Nanobody mutations against ribosomal protein L30e

The target is L30e, a protein of the large (50S) ribosomal subunit, from an archaeon of the DPANN group. The site is an exposed beta strand with neighbouring loops and helices, rich in glutamate and lysine.

Target sequence: MAKKVEIGKEVTEIKKAIEVGKIVIGTQRTLKSLKLGRLKKIFLANNCPQRTKDDIEYYSKIANVEVVNLEEPNEELGTICKKQFSISVLSIPKEE

Starting nanobody sequence: QVQLVESGGGLVQAGGSLRLSCAASGSISYLYAMGWYRQAPGKQRELVAAIDYSGDTAYADSVKGRFTISRGNAKNTVYLQMNSLSVEDTAVYYCAASRRYSARRLSNPEAYKYWGQGTQVTVSS

Backbone model:
């Protein structure tokens, strides 16, 4: 059996969510969905601006939504999502 | 990558106090949860105390009122003030940390990816 390459658990979660179309991209869309109680998990880039991080953390605590501080910077998240812009915030909506 | 370094362990008489410190270093600037676990010989590792980024805490019933967990200003350092120690508190104390946060998992050891090497606390009668 070939040796398995170690891939970040968080990046794997994100790529799977992208494949099934269960990804919310961006700060404003994430905050809106979070305030409406539609999210189960949020990912923050390691260089997410502090004000954005503070807002997400505040509402996530109230809503009991999991928040993950990624090792990847926003440029890498843009690449992972196949976008031409940097992405500081990604989130996964609740299951139907 | 995060490294956790514990300090402050040692030998103390029953009824005495110790303060444990844990500092995180590495490329991660922010940890959502930090805590202390302990393991006595022949026992499973158990929660002592944990604290999240907002200052909310969880304590084992056996240490409530005697132990206090707190965070340093930089939020990558955690302290455990241990008062009124008894021989039952003798254990290796491990620092734990997580970049993931959910309130219901604050006291769950599986939620913590990063662990220190441990510091021995020995309480003599």
């Amino acid at each position: 059996m070939a040796k398995k390459v170690e891939i970040g658990k968080e990046v794997t979660e994100i790529k799977k969510a992208i494949e099934v179309g269960k990804i919310v991209i961006g700060t404003q869309r994430t905050l809106k969905s979070l305030k409406l109680g539609r999210l189960k998990k949020i990912f923050l880039a390691n260089n997410c601006p502090q004000r954005t991080k503070d807002d997400i953390e505040y509402y996530s605590k109230i809503a009991n939504v999991e928040v993950v501080n990624l090792e990847e910077p926003n440029e890498e998240l843009g690449t992972i999502c196949k976008k031409q812009f940097s992405i500081s915030v990604l989130s996964i909506p609740k299951e139907e | 990558q995060v490294q956790l370094v514990e300090s402050g362990g040692g030998l103390v008489q029953a009824g005495g106090s110790l303060r444990l410190s844990c500092a995180a270093s590495g490329s991660i600037s922010y940890l959502y949860a930090m805590g202390w676990y302990r393991q006595a010989p022949g026992k499973q590792r158990e929660l002592v105390a944990a604290i999240d980024y907002s200052g909310d805490t969880a304590y084992a019933d056996s240490v409530k009122g005697r132990f206090t967990i707190s965070r340093g200003n930089a939020k990558n350092t955690v302290y455990l003030q241990m008062n009124s120690l008894s021989v039952e508190d003798t254990a290796v104390y491990y620092c734990a940390a997580s970049r993931r946060y959910s309130a219901r998992r604050l006291s769950n050891p599986e939620a913590y990816k990063y662990w220190g090497q441990g510091t021995q606390v020995t309480v003599s009668s």

All structures and outcomes here are computed predictions, and real binding may differ. Numbering runs sequentially along each chain and follows no antibody scheme.

At the start, the binder's CDR3 loop pairs with the backbone of target Val67 and Asn69, CDR1 lies against target Glu57 and Asn69, and CDR2 surrounds target Lys61. Each design mutates the parent sequence, meaning the best binder so far.

For this binder, tyrosine in place of Arg99 with histidine in place of Arg100 is predicted to hinder binding greatly. In the parent, Arg99 forms salt bridges with target Glu10 and Glu71, and Arg100 with target Glu10, Glu13 and Glu66. The design has no reliable pose, plausibly because largely neutral rings cannot complement this acidic patch.

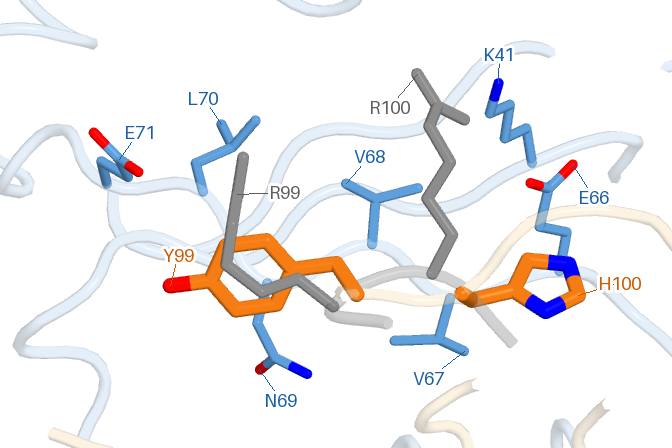
Tyrosine in place of Arg99 and histidine in place of Arg100 near target Glu66 and Glu71, with old side chains gray, new ones orange and target residues blue. Each close-up shows one of several predicted models, with close polar atoms joined by dashes; the description keeps to bonds found in a majority of the models.

A design with serine in place of Tyr30 and aspartate in place of Ser54 is predicted to bind far less well than the parent sequence. Tyr30 hydrogen-bonds through its backbone to target Asn69, and Ser54 hydrogen-bonds to target Lys61. The mutant cannot be placed with confidence, so its contacts cannot show which mutation is responsible.

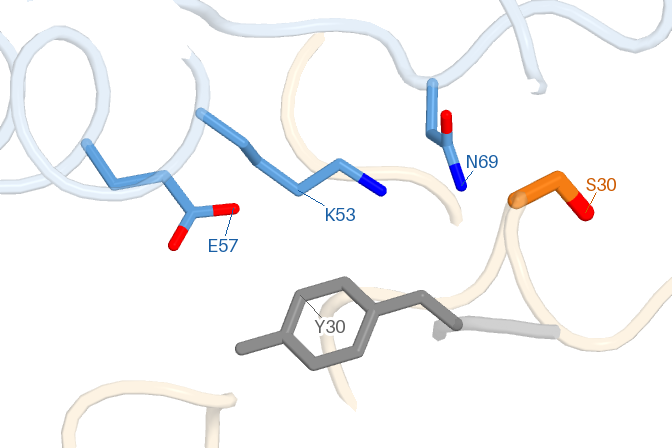
Serine in place of Tyr30, overlaid on the parent pose near target Lys53, Glu57 and Asn69.

With leucine in place of Asp56 and lysine in place of Arg99, expected affinity is much lower. Leucine cannot keep Asp56's salt bridge to target Lys61. Lysine stays positive but may not reproduce arginine's simultaneous bonds to target Glu10, Glu71 and the Asn69 backbone. No dependable pose emerges to test either explanation.

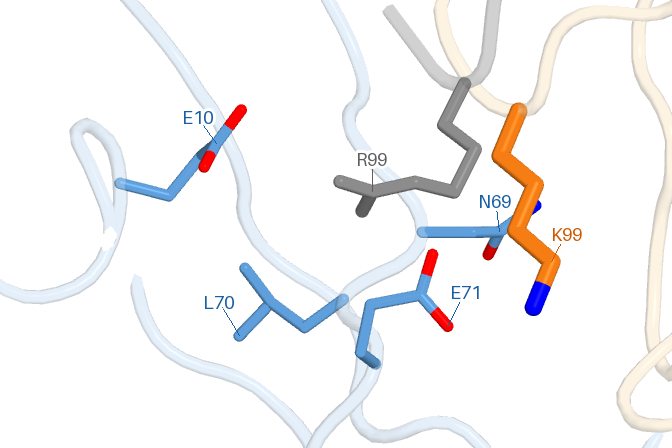
Lysine in place of Arg99, near target Glu10, Asn69 and Glu71.

Together, valine in place of Ile28, arginine in place of both Tyr30 and Tyr32, and tyrosine in place of Arg100 are predicted to hinder binding severely. Ile28 has no lasting target contact, but Tyr32 lies across target Glu57, Val67, Val68 and Asn69. Losing that ring and Arg100's salt bridges may explain why the pose becomes uncertain.

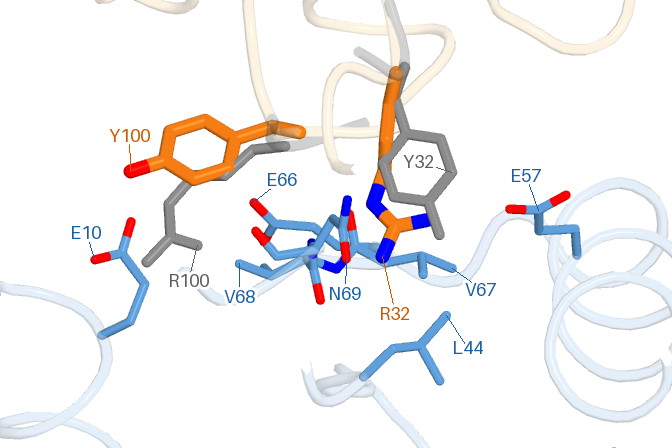
Tyrosine in place of Arg100 and arginine in place of Tyr32, overlaid on the parent pose near target Glu57, Glu66 and Val68.

The next design carries serine in place of Tyr30, leucine in place of Ser102, lysine in place of Ala103 and serine in place of Arg105, and far outperforms the parent sequence in predicted binding. Leu102 rests against target Asn64 and Glu66, which serine only grazes. Ser30 keeps the backbone bond to target Asn69 and also nestles against it. Position 103 still just brushes target Asn64, and 105 has no stable contact. Closer packing probably helps, though no mutation is isolated. This becomes the parent sequence.

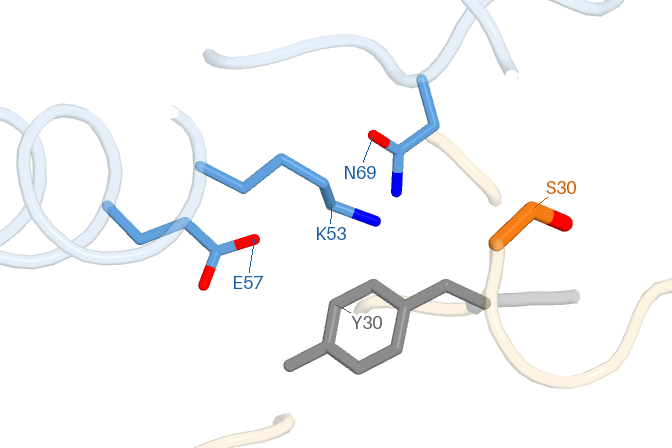
Serine in place of Tyr30, near target Lys53, Glu57 and Asn69.

With threonine in place of Ile28 and aspartate in place of Ser54, predicted affinity is much lower, and the pose is unresolved. Both designs containing Asp54 fare badly, although an acid might seem to suit target Lys61. Perhaps it crowds too much negative charge between the binder's own Asp52 and Asp56.

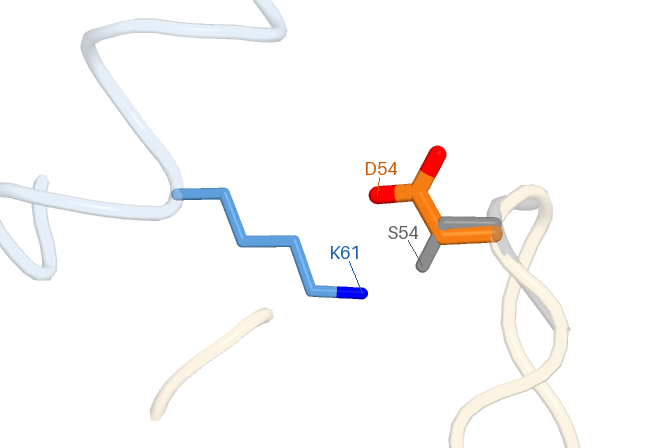
Aspartate in place of Ser54, overlaid on the parent pose beside target Lys61.

Tryptophan in place of Ser54 with tyrosine in place of Leu102 is expected to hinder binding greatly. Trp54 lies against target Glu57 and Lys61 but lacks serine's hydrogen bond, while Tyr102 keeps target Glu66 and loses Asn64. Binder Tyr53 also lets go of target Glu57, and binder Arg100 of target Glu13, suggesting that the bulky rings displace their neighbours.

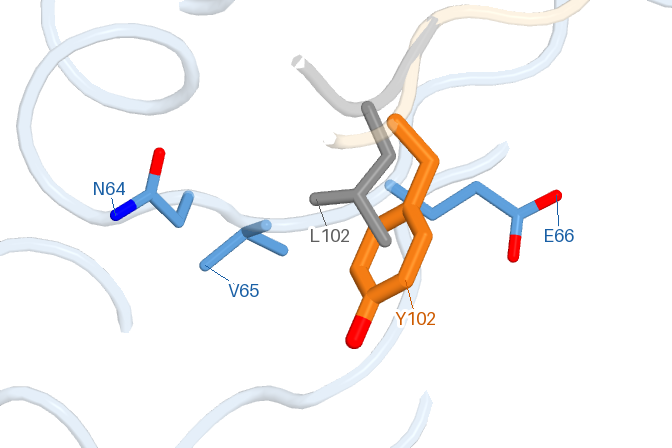
Tyrosine in place of Leu102, near target Asn64, Val65 and Glu66.

A design carrying tyrosine in place of both Ser29 and Arg100, glycine in place of Tyr32 and threonine in place of Arg104 falls far below the parent sequence in predicted binding. It has no trustworthy pose. Ser29 and Arg104 only skim the target, so the likelier costs are Arg100's salt bridges and Tyr32's packing and hydrogen bonds with target Glu57 and Asn69.

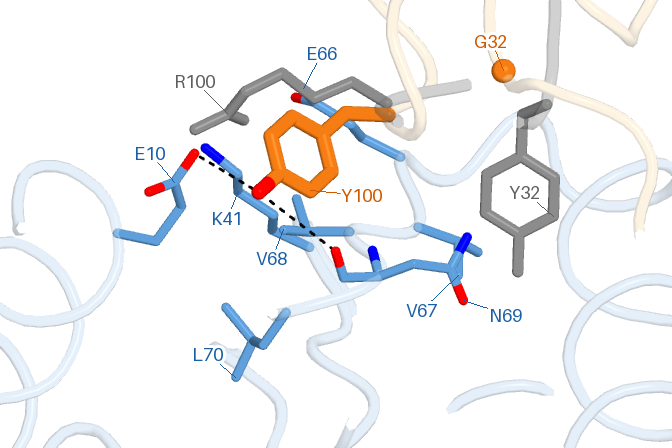
Tyrosine in place of Arg100 and glycine in place of Tyr32, near target Glu10, Glu66 and Asn69.

With phenylalanine in place of Tyr53 and aspartate in place of Lys113, predicted affinity is higher. Phe53 stays against target Glu57 but loses the hydrogen bond to its backbone. Position 113 trades a glancing contact with target Glu71 for a like charge near target Glu10. Salt bridges from binder Asp52 to target Lys61 and binder Arg100 to target Glu13 also disappear, so the contacts do not explain the gain. Both mutations carry forward.

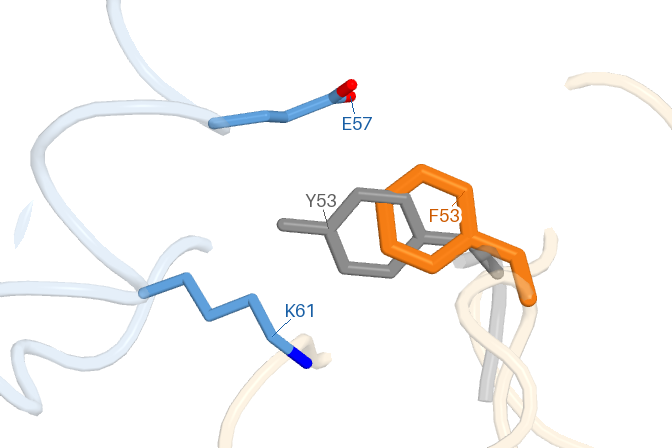
Phenylalanine in place of Tyr53, near target Glu57 and Lys61.

For this binder, glycine in place of Ser30 with isoleucine in place of Ala33 is predicted to help binding. Gly30 keeps the backbone bond to target Asn69, and position 33 has no steady contact before or after. Binder Tyr32 bonds to target Asn69 and binder Asp52 regains target Lys61, while binder Arg100 loses target Glu10. The benefit may come indirectly, through loop shape. Both mutations join the parent sequence.

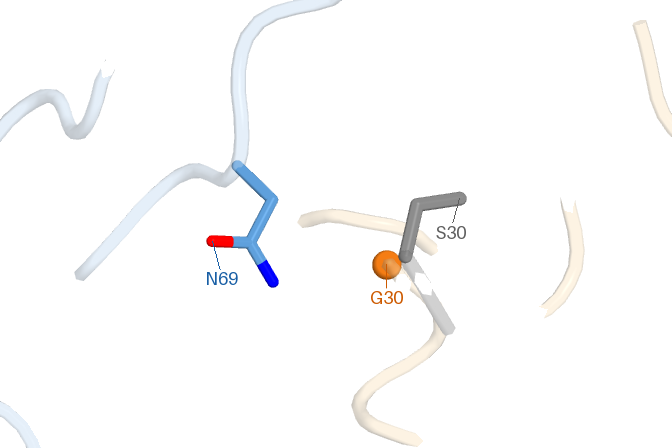
Glycine in place of Ser30, beside target Asn69.

Another design carries leucine in place of Tyr32, alanine in place of Ser54, glutamine in place of Arg99 and isoleucine in place of Leu102, and greatly underperforms the parent sequence in modelled binding. Leu32 loses the hydrogen bonds to target Glu57 and Asn69, Ala54 the bond to target Lys61, and Gln99 the salt bridge to target Glu71. Ile102 keeps leucine's contacts, so the polar losses seem the likelier cause.

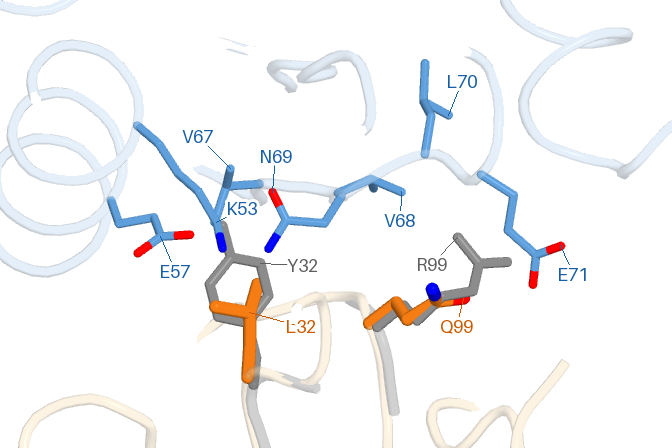
Leucine in place of Tyr32 and glutamine in place of Arg99, near target Glu57, Asn69 and Glu71.

With tryptophan in place of both Asp52 and Tyr101, expected affinity is much lower. In the parent, Asp52 pairs with target Lys61, while Tyr101 leans on that lysine and bonds backbone to backbone with target Val67. The mutant finds no convincing pose, possibly because the larger rings overcrowd this spot.

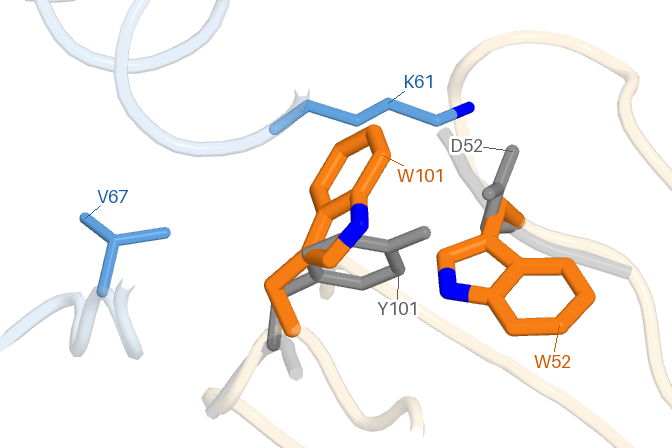
Tryptophan in place of Asp52 and Tyr101, overlaid on the parent pose near target Lys61 and Val67.

Glycine in place of Tyr32 with leucine in place of Tyr114 is predicted to hinder binding severely. Glycine removes the ring covering the target strand, and leucine cannot make Tyr114's hydrogen bond to target Glu71. Either loss could account for the lack of a settled pose.

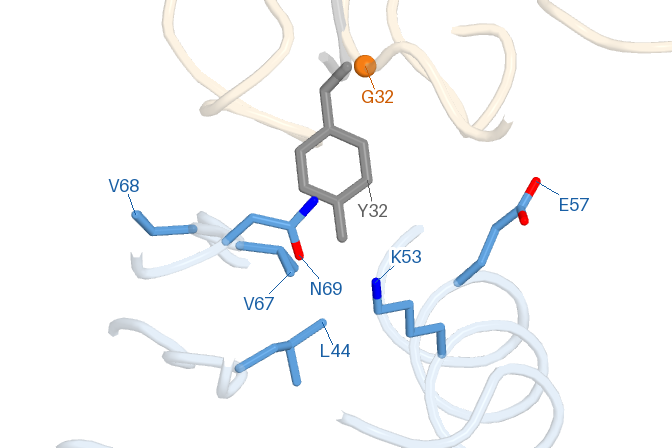
Glycine in place of Tyr32, near target Glu57, Val67, Val68 and Asn69.

A design with phenylalanine in place of both Tyr32 and Tyr101 trails the parent sequence by a wide margin in predicted binding. Both rings keep their packing, and the backbone bond to target Val67 survives. The evident loss is Tyr32's hydrogen bonding to target Glu57 and Asn69, which suggests that its hydroxyl matters, although Tyr101's may contribute too.

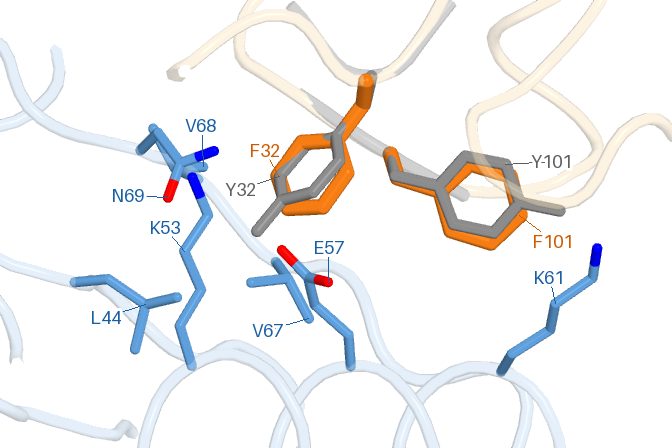
Phenylalanine in place of Tyr32 and Tyr101, near target Glu57, Lys61, Val67 and Asn69.

With isoleucine in place of Asp56 and valine in place of Arg100, computed affinity is much lower. Target Lys61 loses its salt bridge to Asp56 and its packing with binder Tyr101. Arg100 by now lies on target Val68 near the like-charged Lys9, without salt bridges, and Val100 touches target Glu66 and Val68. The damage may therefore lie mainly around target Lys61.

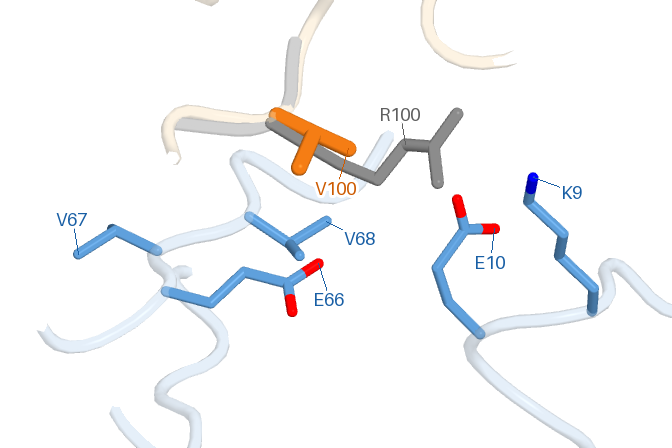
Valine in place of Arg100, near target Lys9, Glu66 and Val68.

For this binder, glutamate in place of Pro109 with isoleucine in place of Ala111 is predicted to hinder binding. Neither original residue holds the target, nor does Ile111. Glu109 gains a backbone hydrogen bond to target Lys3, and binder Arg100 regains target Glu10, so the contacts leave the decline unexplained. Losing proline may loosen CDR3.

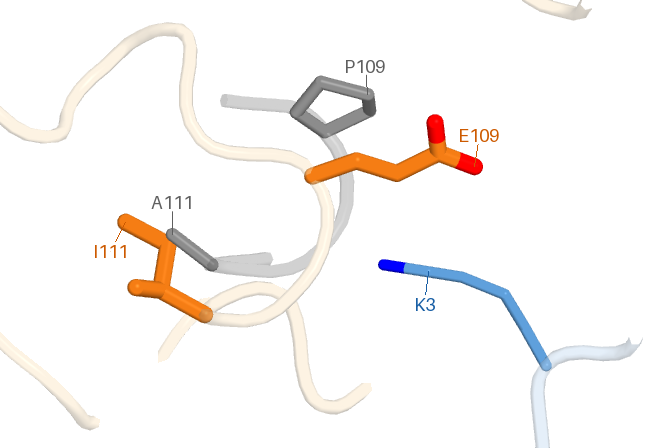
Glutamate in place of Pro109 and isoleucine in place of Ala111, with target Lys3.

The best design overall carries Gly30, Ile33, Phe53, Leu102, Lys103, Ser105 and Asp113. It has a confidently modelled interface and is predicted to bind far better than the starting nanobody.

Final sequence: QVQLVESGGGLVQAGGSLRLSCAASGSISGLYIMGWYRQAPGKQRELVAAIDFSGDTAYADSVKGRFTISRGNAKNTVYLQMNSLSVEDTAVYYCAASRRYLKRSLSNPEAYDYWGQGTQVTVSS

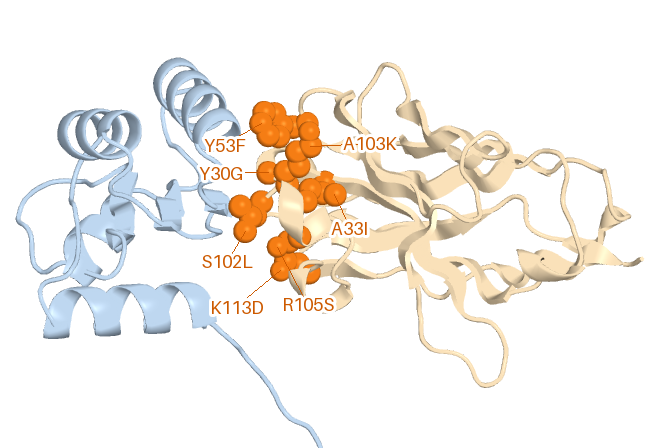
The whole final complex, with the target pale blue, the binder pale orange and side chains that differ from the start as orange spheres.

The predictions favor a binder whose backbone at 99 and 101 pairs with target Asn69 and Val67, while Tyr32 covers that strand and hydrogen-bonds to target Glu57 and Asn69. Around target Lys61 they favor aspartates at 52 and 56, a small neutral serine at 54, and the rings of Phe53 and Tyr101. Target Glu71 is best met by binder Arg99 and Tyr114. The better designs also keep Arg100, have a small residue at 30, and set Leu102 against target Asn64 and Glu66.

Because the mutations come in groups, each preference is an inference. On that evidence, the predictions disfavor replacing Tyr32 or either arginine at 99 and 100, putting hydrophobic residues at 52 or 56, adding bulk or negative charge at 54, and changing Pro109 together with Ala111.